An exposed, largely hydrophobic β-strand poses a double problem for a binder: its backbone needs hydrogen-bond partners, and its greasy side chains need shelter from water. The target here, a bacterial FecR domain-containing protein, presents such a strand at its N-terminus, beside a patch of aromatic and charged residues. All structures and binding effects described below are computed, not measured.

Target sequence: MLKKIAIFILAPLTIQANVLFGEEFIGGLRNAKGTCSIERNGVDIPAQNGFKILQNDILKTGPNGSIGVIFKDNTRISMGPDSRIVMSRYVFEPDQNRFSFLAKIVKGSLSYISGSLGKLSPESVAVETPTATVGIRGTRFLLKIDNP

Starting binder: SNSYNPIPVMAELDVEDTEENLKKMKEAAIKLQKAIQPFAEKKEYTEEDRKKIIEKTKKFFEELKKLDPKNLTVDLILPDGEVVEWSYKKGDNQ

Predicted starting complex, target first:
Amino acid sequence: MLKKIAIFILAPLTIQANVLFGEEFIGGLRNAKGTCSIERNGVDIPAQNGFKILQNDILKTGPNGSIGVIFKDNTRISMGPDSRIVMSRYVFEPDQNRFSFLAKIVKGSLSYISGSLGKLSPESVAVETPTATVGIRGTRFLLKIDNP
Amino acid sequence: SNSYNPIPVMAELDVEDTEENLKKMKEAAIKLQKAIQPFAEKKEYTEEDRKKIIEKTKKFFEELKKLDPKNLTVDLILPDGEVVEWSYKKGDNQ
Repeated sequence: MLKKIAIFILAPLTIQANVLFGEEFIGGLRNAKGTCSIERNGVDIPAQNGFKILQNDILKTGPNGSIGVIFKDNTRISMGPDSRIVMSRYVFEPDQNRFSFLAKIVKGSLSYISGSLGKLSPESVAVETPTATVGIRGTRFLLKIDNP
Repeated sequence: SNSYNPIPVMAELDVEDTEENLKKMKEAAIKLQKAIQPFAEKKEYTEEDRKKIIEKTKKFFEELKKLDPKNLTVDLILPDGEVVEWSYKKGDNQ
């Protein structure tokens, strides 16, 4: 039985999780600008265009930062300055009719543009804020959390 | 700052889920991590360093290819931000 396996290797050696095996990558970074980083398994990694994202990655931007992400289904999100977003769940398995998109915005701003996941299963798309979980309807959604 | 420029390598493959394949993937990944570690610790990168990192990552790709995967991609992000990708799909290029 074939299994899809992702391997992440990071030098330098001082990073505790320098080799990580997991499920497939869920998307990739685009248009990273300014101070940006990804926290993976407790390790901060400077954001770079082309860097591939795993479920549970924490995306972070500083005061002059912004990040775009394109997911496997062409869902797109972007983050403005001073933002922190957790990719809590991503499932895109249309052959098994399994869909899930959950992003948790801790602070800052999030822009969402639907891809195949949201078009095939709009009820499977949500954003979690500090106070509520909000279902996303339609093709675009903008959210800003004012309290840092 | 005295920060290093990390050198990420990201692979994805469809392979038989066996103990032997997992062991071989782990050994190949650790070998690559150790081989590229010195370059991640350098303050200055040369064209010679770039060539060596690419060569070592290509060997890793070839090692994974020997596991007879259905699909295999390996992406390397160089210290200058350039992305280099190797890909293999069983049956498409053969």

The binder's first strand pairs with the target strand, with backbone hydrogen bonds running from binder I7 to D17 and from target A11 back to M1. Its first helix covers target I5, I7, I9 and F21, and its second strand reaches target Q48, F51 and K52. Each variant is compared with the parent sequence, the best design up to that point. Substitutions always refer to the binder.

## Variant 1: P8N, M10Q, D14V

The P8N, M10Q, D14V variant should bind the target far more tightly than the starting binder, according to the prediction. All three positions lie in the first strand. Binder N8 stays against target L10, leaves F51 and hydrogen-bonds to Q48. Binder Q10 gives up methionine's contact with target F8 but bonds to the backbone of K52. Binder V14 rests on target L2 and K4, which aspartate only grazed. This comparison cannot divide the credit, and all three substitutions are carried forward.

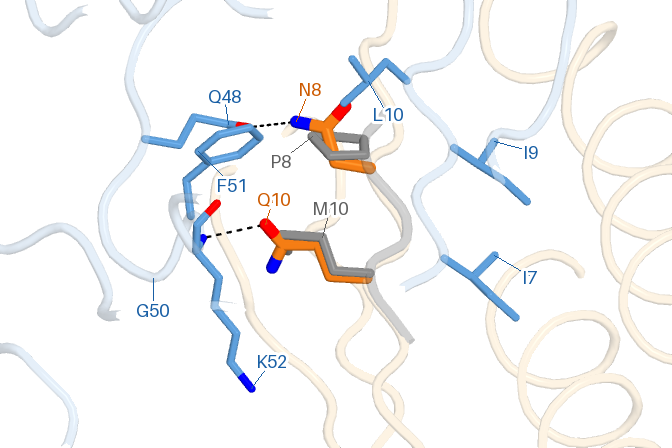
M10Q and P8N near target L10, Q48, F51 and K52, with old side chains gray, new ones orange and target residues blue. Each close-up shows one of several predicted models, with close polar atoms joined by dashes; only those that persist from model to model count as bonds in the text.

## Variant 2: E16A, M25G, L64Y

Bearing E16A, M25G and L64Y, the binder is predicted to bind far less strongly. In the parent sequence, strand residue E16 bonds to the backbone of target M1, while helical M25 and L64 cover target I5 and I7. The variant yields no reliable bound structure. Glycine may loosen the first helix and tyrosine may crowd the second, but the effects cannot be separated. The parent sequence stays.

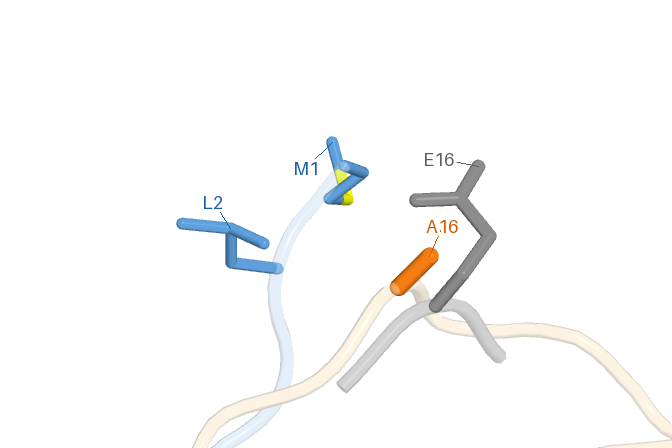
E16A beside target M1 and L2.

## Variant 3: Q10M

If Q10M is introduced, the predicted result is a large impairment of binding. This reversal isolates one substitution from the first variant. Methionine keeps contact with target F25, F51 and K52 and regains F8, but loses the hydrogen bond to the K52 backbone. Satisfying that polar group appears to be worth more than extra hydrophobic contact, and glutamine is retained.

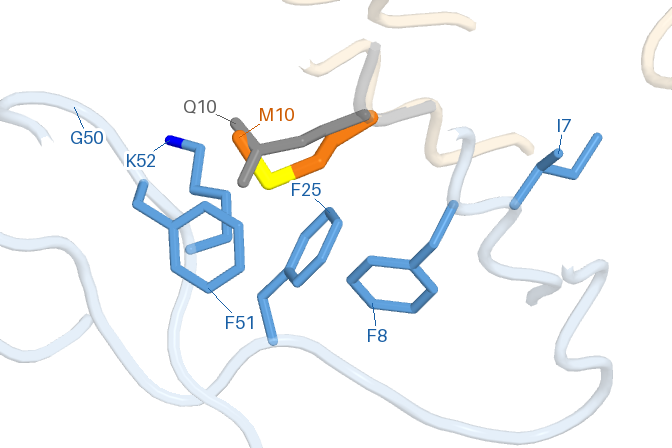
Q10M among target F8, F25, F51 and K52.

## Variant 4: M25I

The model suggests that M25I leaves affinity higher than before. From the first helix, methionine touches target I5, whereas isoleucine reaches both I5 and I7, although binder L64 loses its contact with target I7. A compact, branched side chain plausibly fits these aliphatic neighbors better than a long, flexible one. M25I joins the parent sequence.

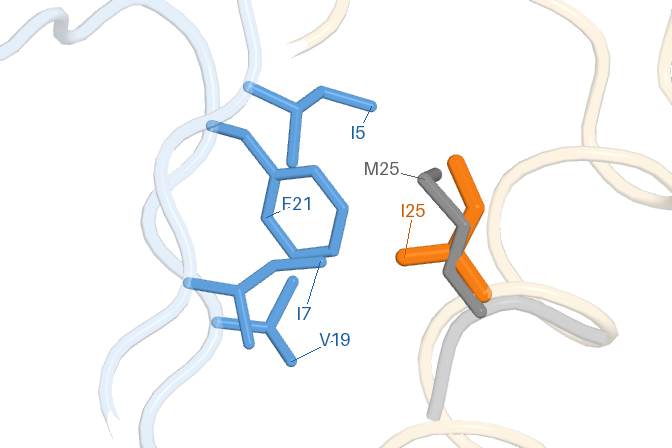
M25I with target I5, I7, V19 and F21.

## Variant 5: V9L

The binder with V9L roughly matches the parent sequence in predicted affinity. Either side chain lies against target I9, and the backbone pairing with that residue persists. The extra carbon finds no new partner from this strand position, and valine stays.

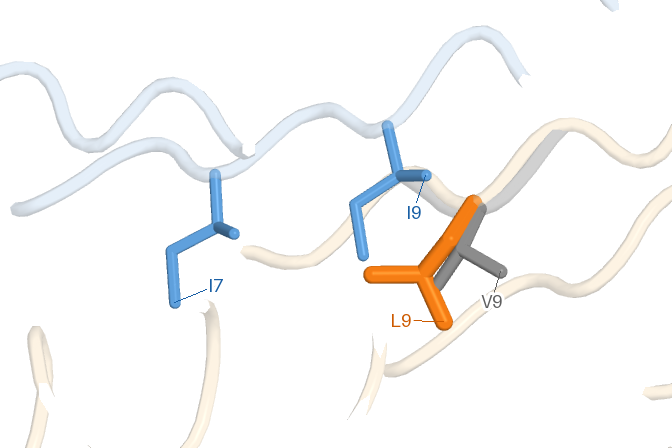
V9L next to target I7 and I9.

## Variant 6: P6L

The P6L variant is expected to bind more tightly than the parent sequence. In the loop before the first strand, proline only brushes target A11 and P12. Leucine settles against target L13, which binder Y4 now also reaches. Covering this hydrophobic residue seems to outweigh the losses elsewhere: hydrogen bonds from binder N8 to target Q48 and from binder E12 to the target F25 backbone, and the contact of binder I77 with target F51. P6L is carried forward.

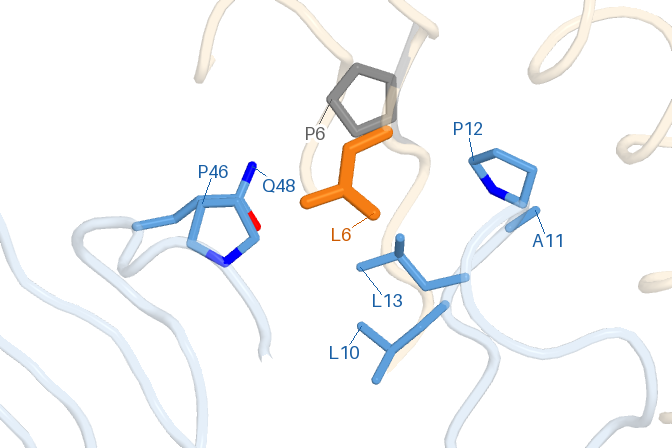
P6L near target A11, P12 and L13.

## Variant 7: L78G

With L78G, the binder is computed to bind far less strongly. This second-strand leucine hardly meets target Q48, so its interface contacts do not explain the result, and the variant cannot be placed on the target with confidence. Leucine may support the binder's own fold, which flexible glycine would do poorly. Leucine is kept.

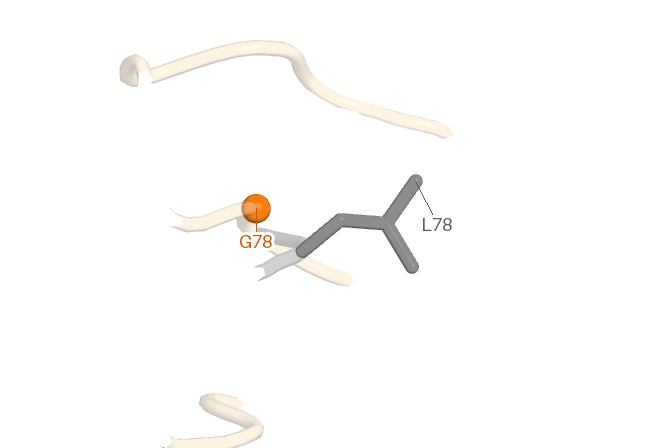
L78G, with no target residue near enough to be drawn.

## Variant 8: Q33K

If Q33K is introduced, predicted binding is essentially unchanged. In the first helix, glutamine lies against target I9, I15 and Q16 and bonds to the backbones of T14 and A17. Lysine still touches target I9 and Q16 and bonds to the backbones of T14 and I15, while binder N8 regains its bond to target Q48. Either long hydrogen-bond donor seems to suit this target loop. Glutamine stays.

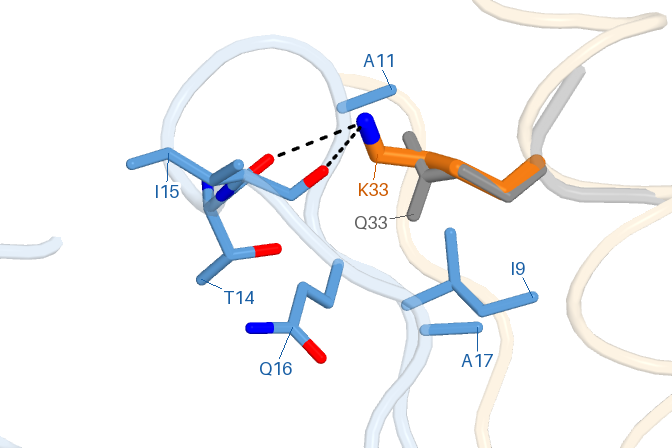
Q33K with target I9, T14, I15, Q16 and A17.

## Variant 9: Q10I

The model suggests that Q10I leaves affinity far lower than before. In the current parent sequence, glutamine lies among target F25, F51 and K52 and bonds to the backbones of G50 and K52. No dependable complex emerges with isoleucine, whose side chain cannot form such bonds. As with methionine, the likely lesson is that this position needs a polar tip, so glutamine remains.

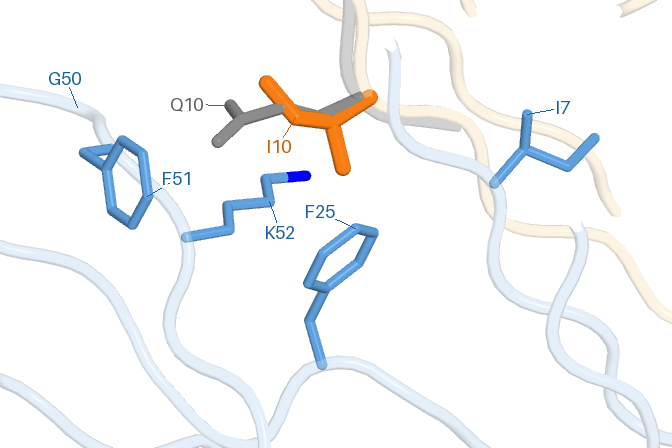
Q10I laid onto the parent sequence's pose, near target F25, G50, F51 and K52.

## Variant 10: Y4T, I25V, K70N

The binder with Y4T, I25V and K70N is predicted to bind about as well as the parent sequence. In the binder's N-terminal loop, threonine loses most of tyrosine's contact with target P12 and L13. Binder V25 keeps target I5 and I7 but falls short of V19. Second-strand N70 gains contact with target L2 as binder E16 loses it. These effects may be small or may cancel, and none of the substitutions is adopted.

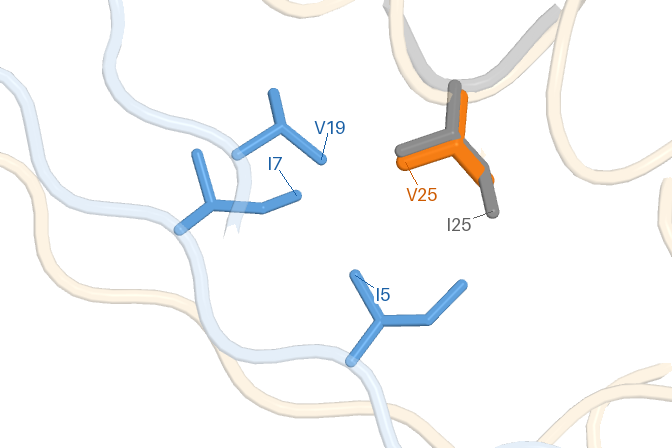
I25V beside target I5, I7 and V19.

## Variant 11: L22E, A40R, L78F

The L22E, A40R, L78F variant is expected to bind far less tightly than the parent sequence. In the first helix, E22 puts a charge against target F21, where leucine offered a hydrophobic partner. Further along, R40 bonds to the target I9 backbone but leaves P12. The backbone of binder F78 bonds to target Q48, and binder N8 gains hydrogen bonds too. Meanwhile, binder Y4 and L6 both release target L13. The polar gains may not repay the lost hydrophobic cover, though no single substitution can be blamed. All are discarded.

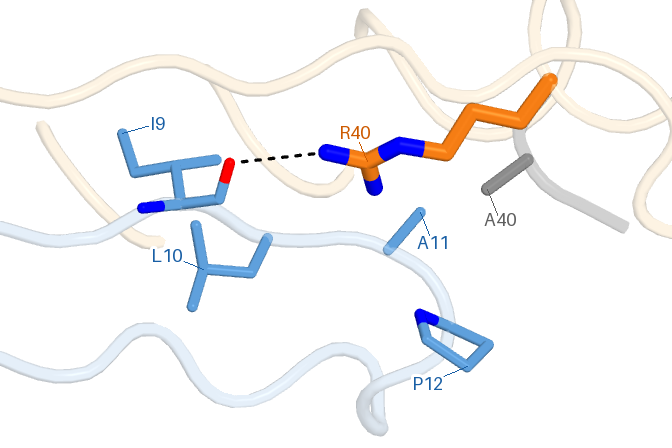
A40R near target I9, L10, A11 and P12.

## Variant 12: F60Y

Bearing F60Y, the binder is modelled as binding with about the same strength. Phenylalanine in the second helix leans on target I7, while tyrosine only skims it. This contact probably matters little, perhaps because binder A11 and I25 also cover that residue. Phenylalanine stays.

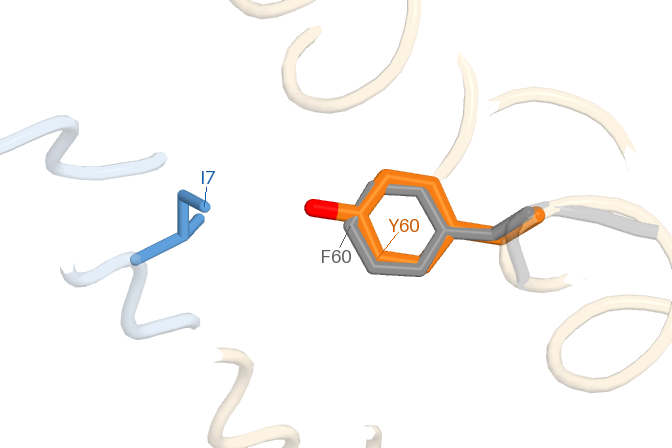
F60Y beside target I7.

## Variant 13: V9L, E12P, E41S

If V9L, E12P and E41S are introduced, the prediction is a large impairment. V9L alone was neutral earlier, and helix position 41 scarcely reaches target P12 with either side chain. Suspicion therefore falls on E12P, which removes a salt bridge to target K72 and puts proline, a poor strand former, within the pairing strand. Binder Q10 also loses its bond to target G50, and binder I25 and K26 leave target V19. Proline's role is not isolated, and the parent sequence stands.

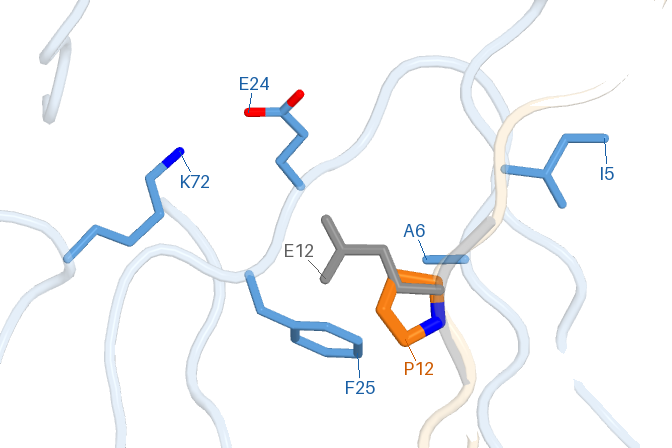
E12P with target E24, F25 and K72.

## Variant 14: I7T, D17S, I77Y

The model suggests that I7T, D17S and I77Y together leave affinity far lower. In the parent sequence, I7 and D17 secure opposite ends of the strand pairing, at target A11 and M1, while second-strand I77 sits against target Q48 and G50. The variant's bound structure is too uncertain to explain the loss, especially as threonine and serine could still make backbone hydrogen bonds. None of the substitutions is kept.

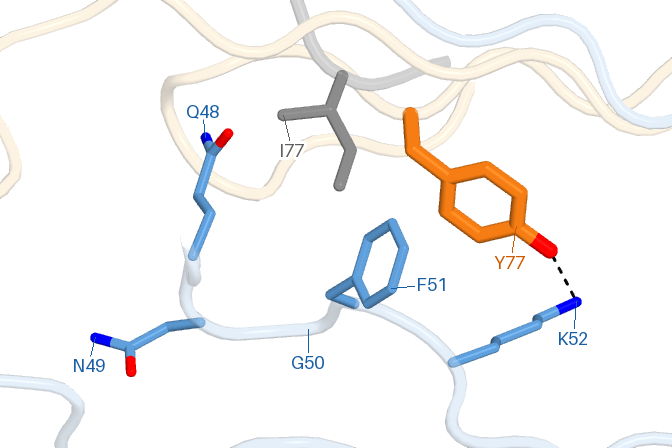
I77Y near target Q48, G50, F51 and K52.

## Variant 15: E12L

The binder with E12L falls far below the parent sequence in predicted affinity. Glutamate lies against target E24 and F25 and forms a salt bridge with K72. Leucine removes the like-charge encounter with target E24 and touches A6, but forfeits F25 and the salt bridge. The bond from binder Q10 to target G50 and the contact of binder K26 with target V19 also disappear. Glutamate's favorable interactions seem to outweigh the repulsion, consistent with the proline variant, and it is retained.

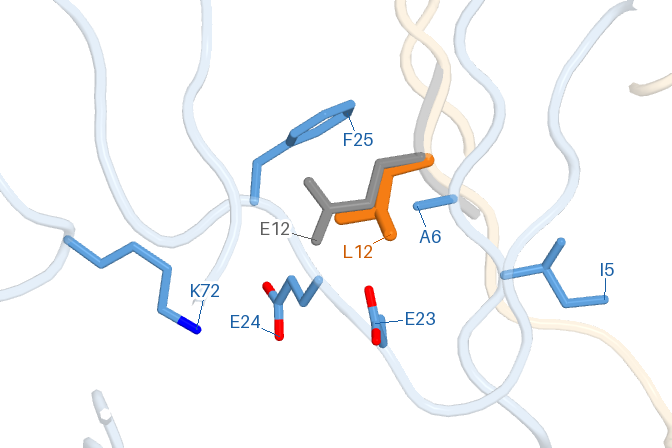
E12L among target A6, E24, F25 and K72.

## Variant 16: K26M

The K26M variant is expected to bind about as well as the parent sequence. From the first helix, lysine touches target V19, and methionine adds F21, but binder I25 loses its contact with target V19. Hydrophobic cover appears to be redistributed with no net gain, so lysine stays.

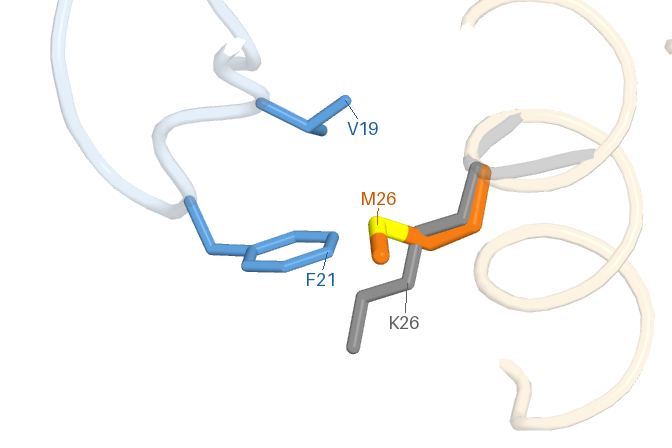
K26M beside target V19 and F21.

## The resulting design and what the target favors

The best design carries P6L, P8N, M10Q, D14V and M25I. It has a confidently modelled interface and is predicted to bind far better than the starting binder.

Final sequence: SNSYNLINVQAELVVEDTEENLKKIKEAAIKLQKAIQPFAEKKEYTEEDRKKIIEKTKKFFEELKKLDPKNLTVDLILPDGEVVEWSYKKGDNQ

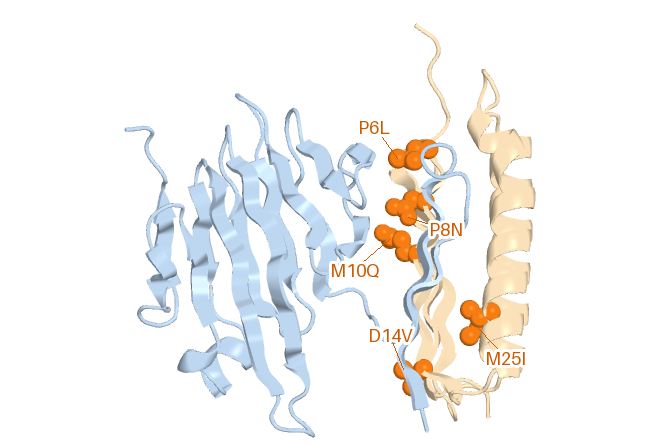
The whole final complex, with the target pale blue, the binder pale orange and side chains that differ from the start as orange spheres.

The predictions favor a binder whose residues 7 to 17 pair with the target's N-terminal strand while a helix shelters the hydrophobic side chains. The clearest side-chain preferences are polar: glutamine at binder position 10 to reach the backbone of target G50 and K52, and glutamate at 12 to pair with target K72. Aliphatic residues are favored at binder position 25, over target I5 and I7, and at 6, against target L13. Binder positions 9, 26, 33 and 60 tolerate the replacements tried, without clear benefit.

The predictions argue against hydrophobic replacements at binder positions 10 and 12, and against glycine at 78, even though that position hardly meets the target. Less certainly, because they were tried only in combination, they also discourage proline within the pairing strand, glycine in the first helix and a negative charge against target F21.